# Editing a minibinder against a DUF4913 domain-containing protein

The target was a DUF4913 domain-containing protein from Actinomycetes.

Target sequence: MADSTPPPWVWTDLDPGKLERSWRDLADWVDWLEDAYAPWVLLPPCWPDHEGLRTELRMYWYWHRWVQRKAVNPIDGVRWHQELRRSAQAWRDLANCRHDPPMPHRQQIRAGERRRRDDYIAEAIRAETQTAPPALSASQQPASPQHQSSPQVQQFPDPR

Starting binder sequence: SSAAYDALRDAFVDQYQAARERGDFTPEDKAQLEEVLREAIENSTDPGERAMYEFMLDMVRRE

The two are predicted to dock like this:
């Protein structure tokens, strides 16, 4: 089997600006997911620090975008939903990781969770930036062909 | 009974209707979709989710 490019949800070689935007967009999508799929999707505020969990969330995010924008068979949305519900059961084992004491109001609880989440996201961005690819890769050569500048012609990231 | 079920059902309706209008939804595609929906109904433990799948299966069978 030939060596392969990692899947699009395994972020490698992103410049810092794109990495930050991608994290922000992911976080907004996760907020939607938790709201739309309550009470089955229950994530700890530290989800960005859990490598397996954030990888799965990234995968579902890209898959969801593909279902919305590219999929032509109605079975694909059903399969996305089924797998998401199955994964949410497994994620429940992590739901109580590192909780602070409860806040008095729901709004205060969600605001505190969001602040902690954002702190973990900042840490993840810093760590991924410092784990720069081997010196031989993207950051070492002048602008790659369009891959870094117009990566969107993949199956997933087309907004249309 | 959640917004997720409503959104999934609405997207399914749109995608199924578009697939029929394109004419590229084969009998094999339909049979596979029916099978997946039957399994989903049988395995669902949430009444709202099951009702969503039942609606979808009824739509596919009506053609």
């Amino acid at each position: 089997m030939a060596d392969s490019t990692p899947p699009p949800w395994v972020w490698t070689d992103l410049d810092p600006g794109k990495l930050e935007r991608s994290w922000r967009d992911l976080a907004d999508w996760v907020d939607w997911l938790e709201d739309a799929y309550a009470p089955w999707v229950l994530l700890p505020p530290c989800w960005p620090d859990h490598e397996g969990l954030r990888t799965e969330l990234r995968m579902y995010w890209y898959w969801h975008r593909w279902v919305q924008r590219k999929a032509v068979n109605p079975i694909d949305g059903v399969r996305w939903h089924q797998e998401l519900r199955r994964s949410a059961q497994a994620w429940r084992d992590l739901a109580n990781c590192r909780h602070d004491p409860p806040m008095p109001h729901r709004q205060q609880i969600r605001a505190g969770e969001r602040r902690r989440r954002d702190d973990y996201i900042a840490e993840a961005i810093r760590a991924e930036t410092q784990t720069a690819p081997p010196a031989l890769s993207a950051s070492q050569q002048p602008a790659s062909p369009q891959h870094q500048s117009s990566p969107q012609v993949q199956q997933f990231p087309d907004p249309r | 009974s959640s917004a997720a079920y409503d959104a999934l059902r609405d997207a399914f309706v749109d995608q199924y209707q578009a697939a029929r209008e394109r004419g590229d939804f084969t009998p094999e595609d339909k049979a596979q979709l029916e099978e997946v929906l039957r399994e989903a109904i049988e395995n669902s433990t949430d009444p709202g989710e099951r009702a969503m799948y039942e609606f979808m299966l009824d739509m596919v069978r009506r053609e």

All structures and binding outcomes here were predicted rather than measured, so experiments might show something different.

## 1. E49->L

E49->L in the binder was expected to lower affinity for the target sharply. From the binder's third helix, E49 had formed a hydrogen bond with target H81 and a salt bridge with target R85. Leucine can make neither, which probably explained why the variant had no reliable docking position. The starting sequence remained the working design.

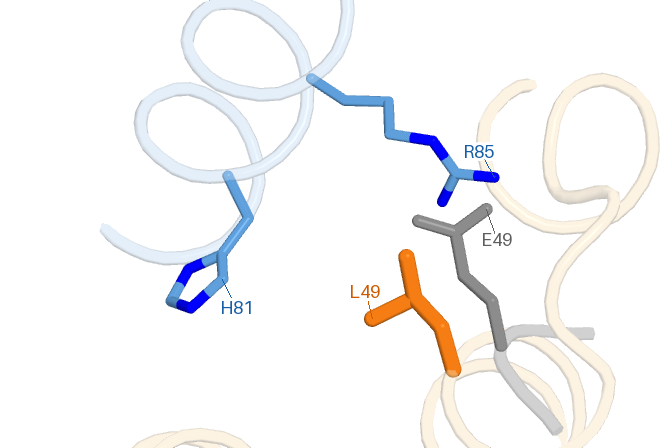
E49->L beside target H81 and R85, with the old side chain in gray, the new one in orange and target residues in blue. The close-ups each come from a single predicted structure, whose polar contacts are dashed; the discussion ignores those that don't recur across predictions.

## 2. F25->M

Of the working design and the F25->M variant, the better predicted binder was the working design. Binder F25 lay in a loop and rested against target P74. Methionine kept that contact, but its flexible chain may have matched the proline ring less well than a flat aromatic face did.

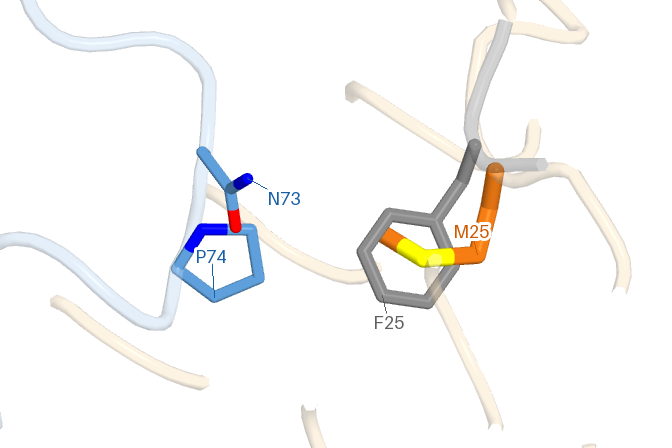
F25->M beside target N73 and P74.

## 3. A4->K

The binder bearing A4->K fell far short of the working design in the predictions. A4, in the first helix, had nestled against target A36 and Y37, whereas the lysine variant could not be placed with confidence. A long, charged side chain probably did not fit the space that a methyl group had filled.

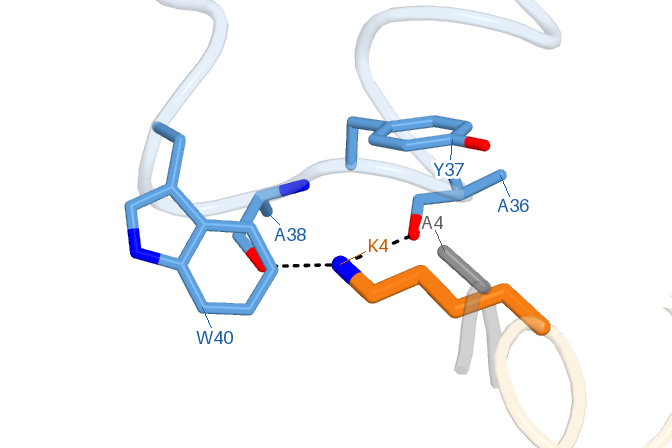
A4->K beside target A36, Y37, A38 and W40.

## 4. M56->L

With M56->L, interaction with the target was predicted to be strongly disfavoured. M56, in the binder's third helix, had only grazed target V78, yet the variant had no dependable bound arrangement. So slight a contact did not explain so large a loss.

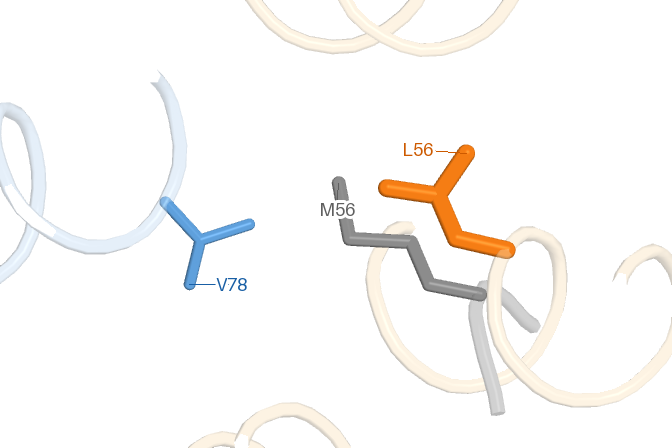
M56->L beside target V78.

## 5. A19->P + E49->V

Together, A19->P + E49->V were expected to lower affinity greatly, and the binder's placement became uncertain. Binder A19 had brushed target V72 and P74 from the first helix, which proline could have distorted. Valine at position 49 could not replace the polar bonds to target H81 and R85. Either edit, or both, might have been responsible.

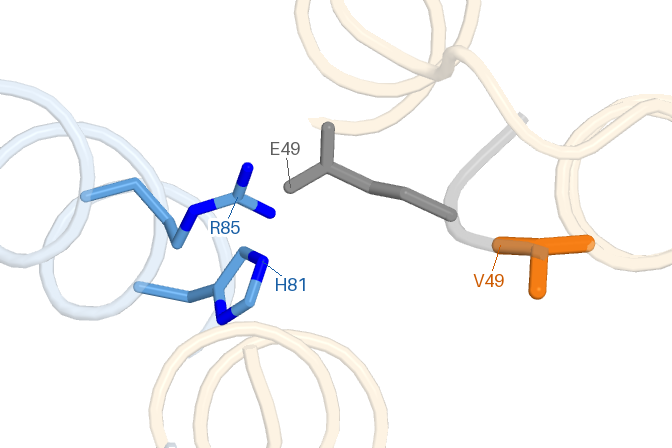
E49->V beside target H81 and R85, with the variant superimposed on the earlier design's pose.

## 6. A19->S

Between the working design and the A19->S variant, the prediction favoured the working design. Serine still skimmed target V72 but lost alanine's faint contact with target P74. A hydroxyl may have suited these nonpolar neighbours poorly, and serine also supports a helix less well than alanine does.

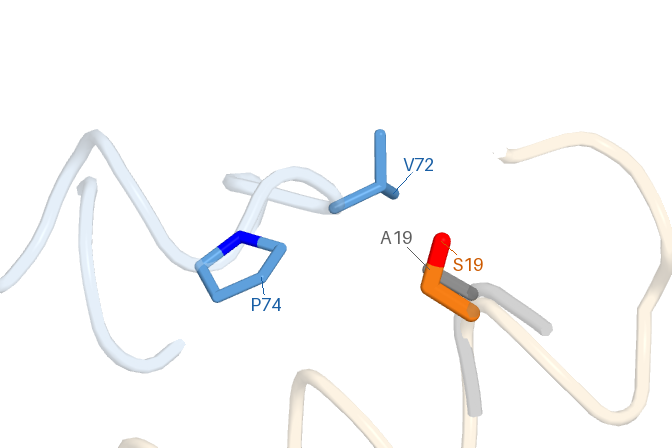
A19->S beside target V72 and P74.

## 7. A11->T

The binder bearing A11->T outperformed the working design in predicted binding. Neither alanine nor threonine at this first-helix position made a lasting contact with the target, so the contacts left the gain unexplained. T11 was carried forward.

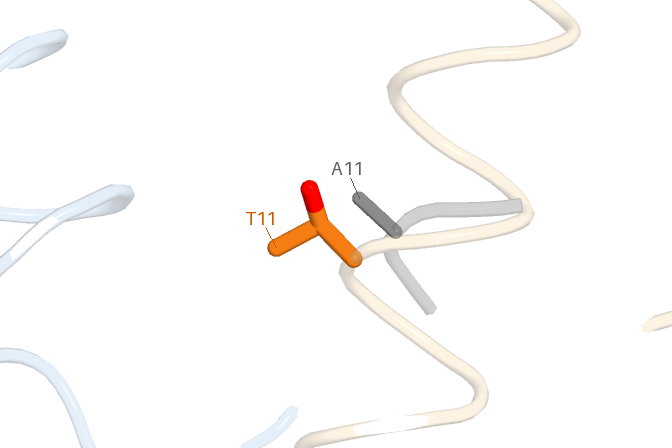
A11->T, with no target residue near enough to be drawn.

## 8. Y53->F

With Y53->F, interaction with the target was predicted to be favoured. Y53, in the binder's third helix, had made only glancing contact with target V78, H81 and Q82. Phenylalanine settled against V78 and H81, suggesting that the ring sat more snugly without its hydroxyl. Elsewhere, binder S1 gained hydrogen bonding to the backbone of target A36, which may also have helped. F53 joined T11 in the working design.

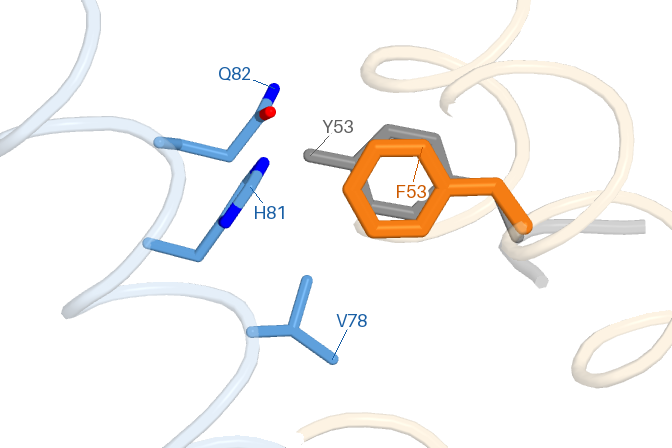
Y53->F beside target V78, H81 and Q82.

## 9. S1->F + A4->F

S1->F + A4->F in the binder was expected to weaken affinity severely. S1, at the binder's amino terminus, had hydrogen-bonded to the backbone of target A36, while A4 lay against target A36 and Y37. With both replaced, no convincing complex emerged. The bulky rings probably crowded this close approach, though their separate effects were unknown.

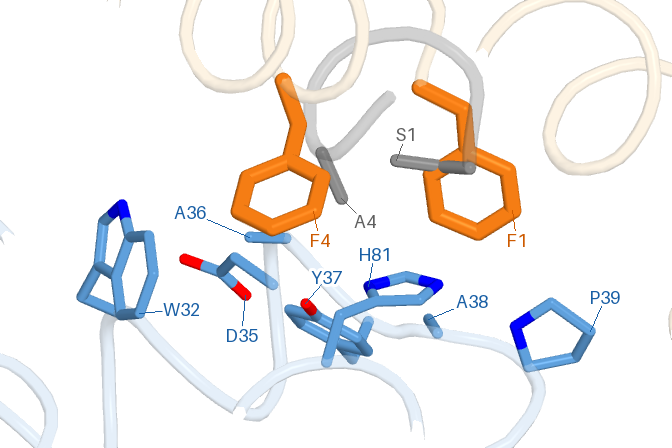
S1->F + A4->F beside target W32, D35 to P39, and H81.

## 10. A19->L

Of the working design and the A19->L variant, the working design was by far the better predicted binder. Binder A19 by now only brushed target V72, and leucine left the binding position unresolved. Taken with the serine result, this suggested that the site preferred a side chain both small and nonpolar.

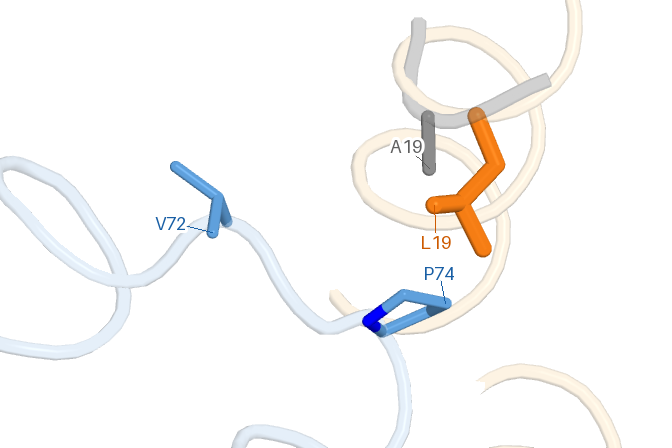
A19->L beside target V72 and P74, with the variant overlaid on the earlier design's pose.

## 11. D46->F

The binder bearing D46->F underperformed the working design in the predictions. Binder D46 leaned on target W40 from a loop, and phenylalanine did likewise, while binder V36 gained contact with target V78. These contacts did not account for the decline. Aspartate may have been better suited to the loop's shape or to the positive charge of nearby target R85.

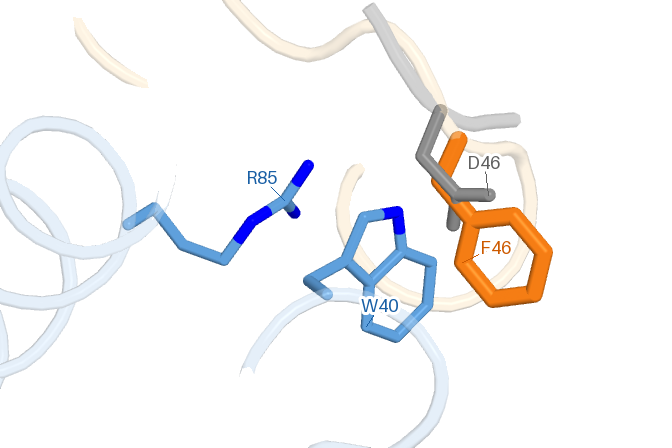
D46->F beside target W40 and R85.

## 12. F53->K

With F53->K, the modelled interaction was heavily disfavoured. Lysine formed a hydrogen bond to target Q82 but gave up the ring's packing against target V78 and H81. Binder S1 also lost its bonding to target A36. The new polar contact apparently could not repay those losses, and a positive charge was probably a poor neighbour for the valine.

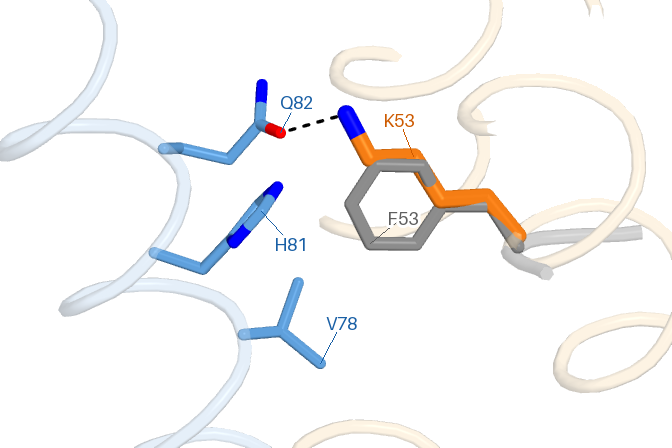
F53->K beside target V78, H81 and Q82.

## 13. S1->N

S1->N in the binder was expected to leave affinity roughly intact. Serine's hydrogen bonding to the backbone of target A36 gave way to a bond with the backbone of target A38 and contact with target W40. The trade appeared about even, and the working design kept S1.

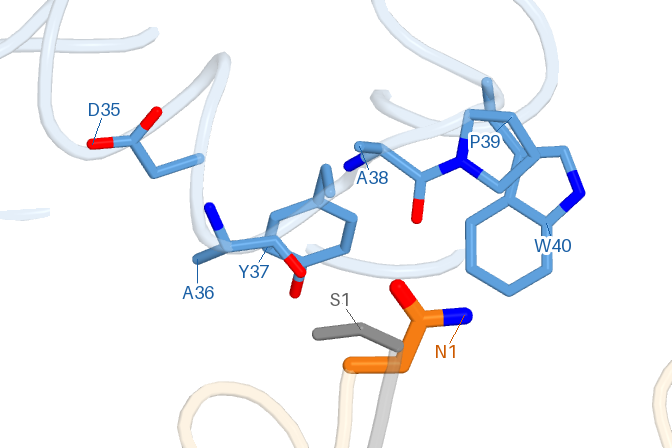
S1->N beside target residues D35 to W40.

## 14. R22->K

Between the working design and the R22->K variant, the working design was predicted to bind much better. Lysine preserved the positive charge on the binder's first helix, yet the variant could not be docked reliably. R22 had hydrogen-bonded to the backbone of target V72 in the starting design, but only grazed that residue by this stage. Arginine's reach or its broad guanidinium group may have mattered, although the remaining contact did not explain the size of the loss.

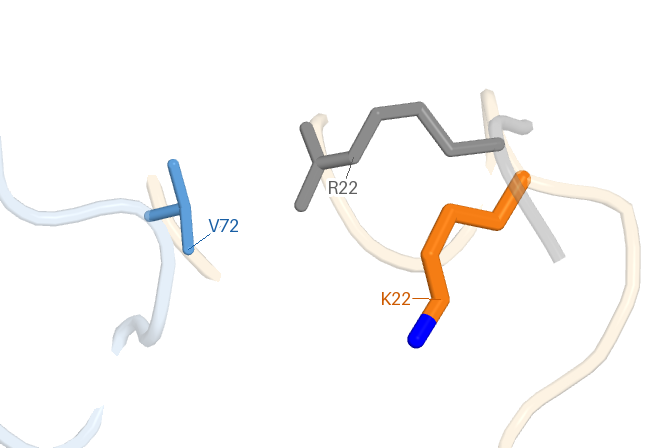
R22->K beside target V72, with the variant superimposed on the earlier design's pose.

## 15. A4->S + F53->M

The binder bearing A4->S + F53->M did worse than the working design in computed binding. Binder S4 stayed against target A36 and hydrogen-bonded to its backbone, but no longer rested on target Y37. Binder M53 retained the packing against target V78 and H81, while binder S1 lost its bonding to A36. A poorer fit at either edited site could have contributed, and this variant did not separate them.

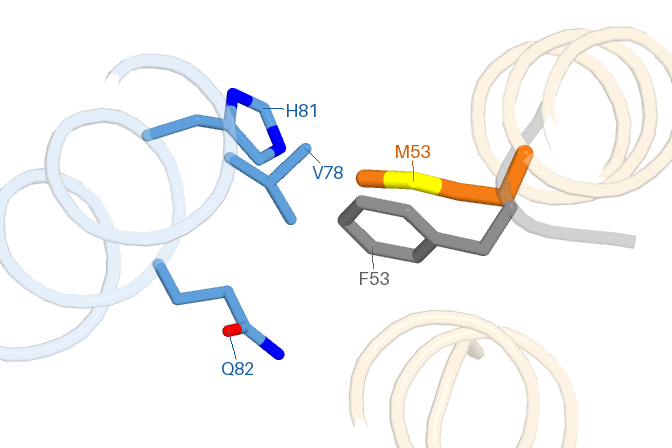
F53->M beside target V78, H81 and Q82.

## 16. A7->E + D14->A

With A7->E + D14->A, both in the first helix, interaction with the target was predicted to be favoured. Binder A7 had made no persistent contact, whereas the longer glutamate lay against target W32 and hydrogen-bonded to target H64 and Q68. Position 14 had no stable target partner before or after. The new contacts offered a plausible explanation, but neither edit was tested alone, so the gain belonged to the pair. Both were carried forward.

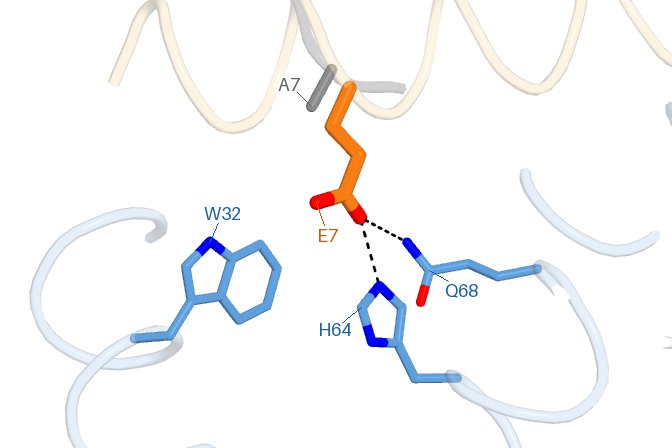
A7->E beside target W32, H64 and Q68.

## 17. A3->P

A3->P in the binder was expected to leave affinity essentially unchanged. Neither residue engaged the target consistently. Proline is often tolerated in the opening turn of a helix, which may explain why it cost little here. The working design kept A3.

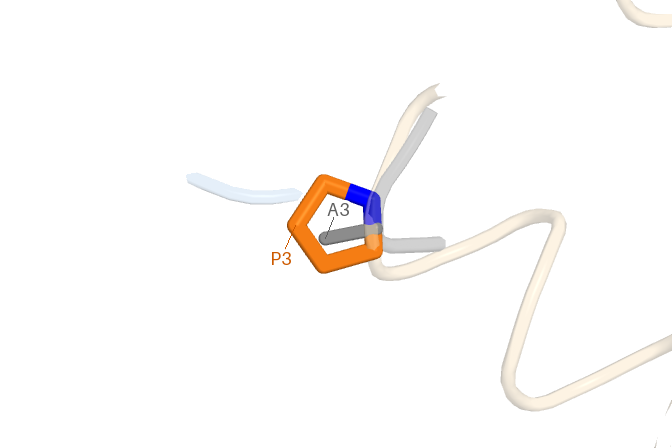
A3->P, with no target residue close enough to be shown.

## The final design and what the target favoured

The best design came from variant 16 and carried A7->E + A11->T + D14->A + Y53->F. It was predicted to bind far better than the starting design, with a confidently modelled interface.

Final binder sequence: SSAAYDELRDTFVAQYQAARERGDFTPEDKAQLEEVLREAIENSTDPGERAMFEFMLDMVRRE

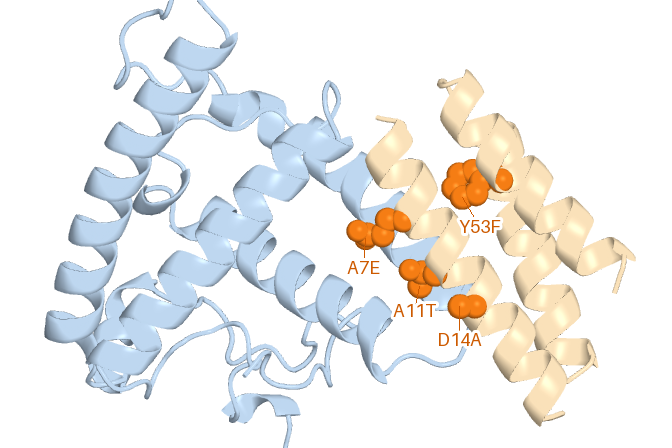
The whole final complex, with the target in pale blue, the binder in pale orange and side chains that differ from the start as orange spheres.

The modelled interface centred on a largely nonpolar patch. Binder F12, Y16, F25 and L33 gathered around target P74, and binder Q32, L33 and V36 covered target I75. Binder F12, V36, L37 and F53 met target V78, while binder L8 lay against target G77 and H81. Of these binder positions only 25 and 53 were varied, and the predictions favoured phenylalanine at both.

Polar contacts surrounded this patch. The predictions favoured glutamate at binder position 49, facing target H81 and R85. They also favoured glutamate at position 7, reaching target H64 and Q68, at least when paired with binder A14. Binder Q15 bonded to the backbone of target V67 and A71, and either serine or asparagine served as a backbone partner at binder position 1.

The predictions argued against bulk at binder positions 4 and 19, where alanine fared best, and against lysine at 53 or nonpolar replacements for binder D46 and E49. They also favoured keeping binder T11, R22 and M56, which mattered despite having little or no contact with the target.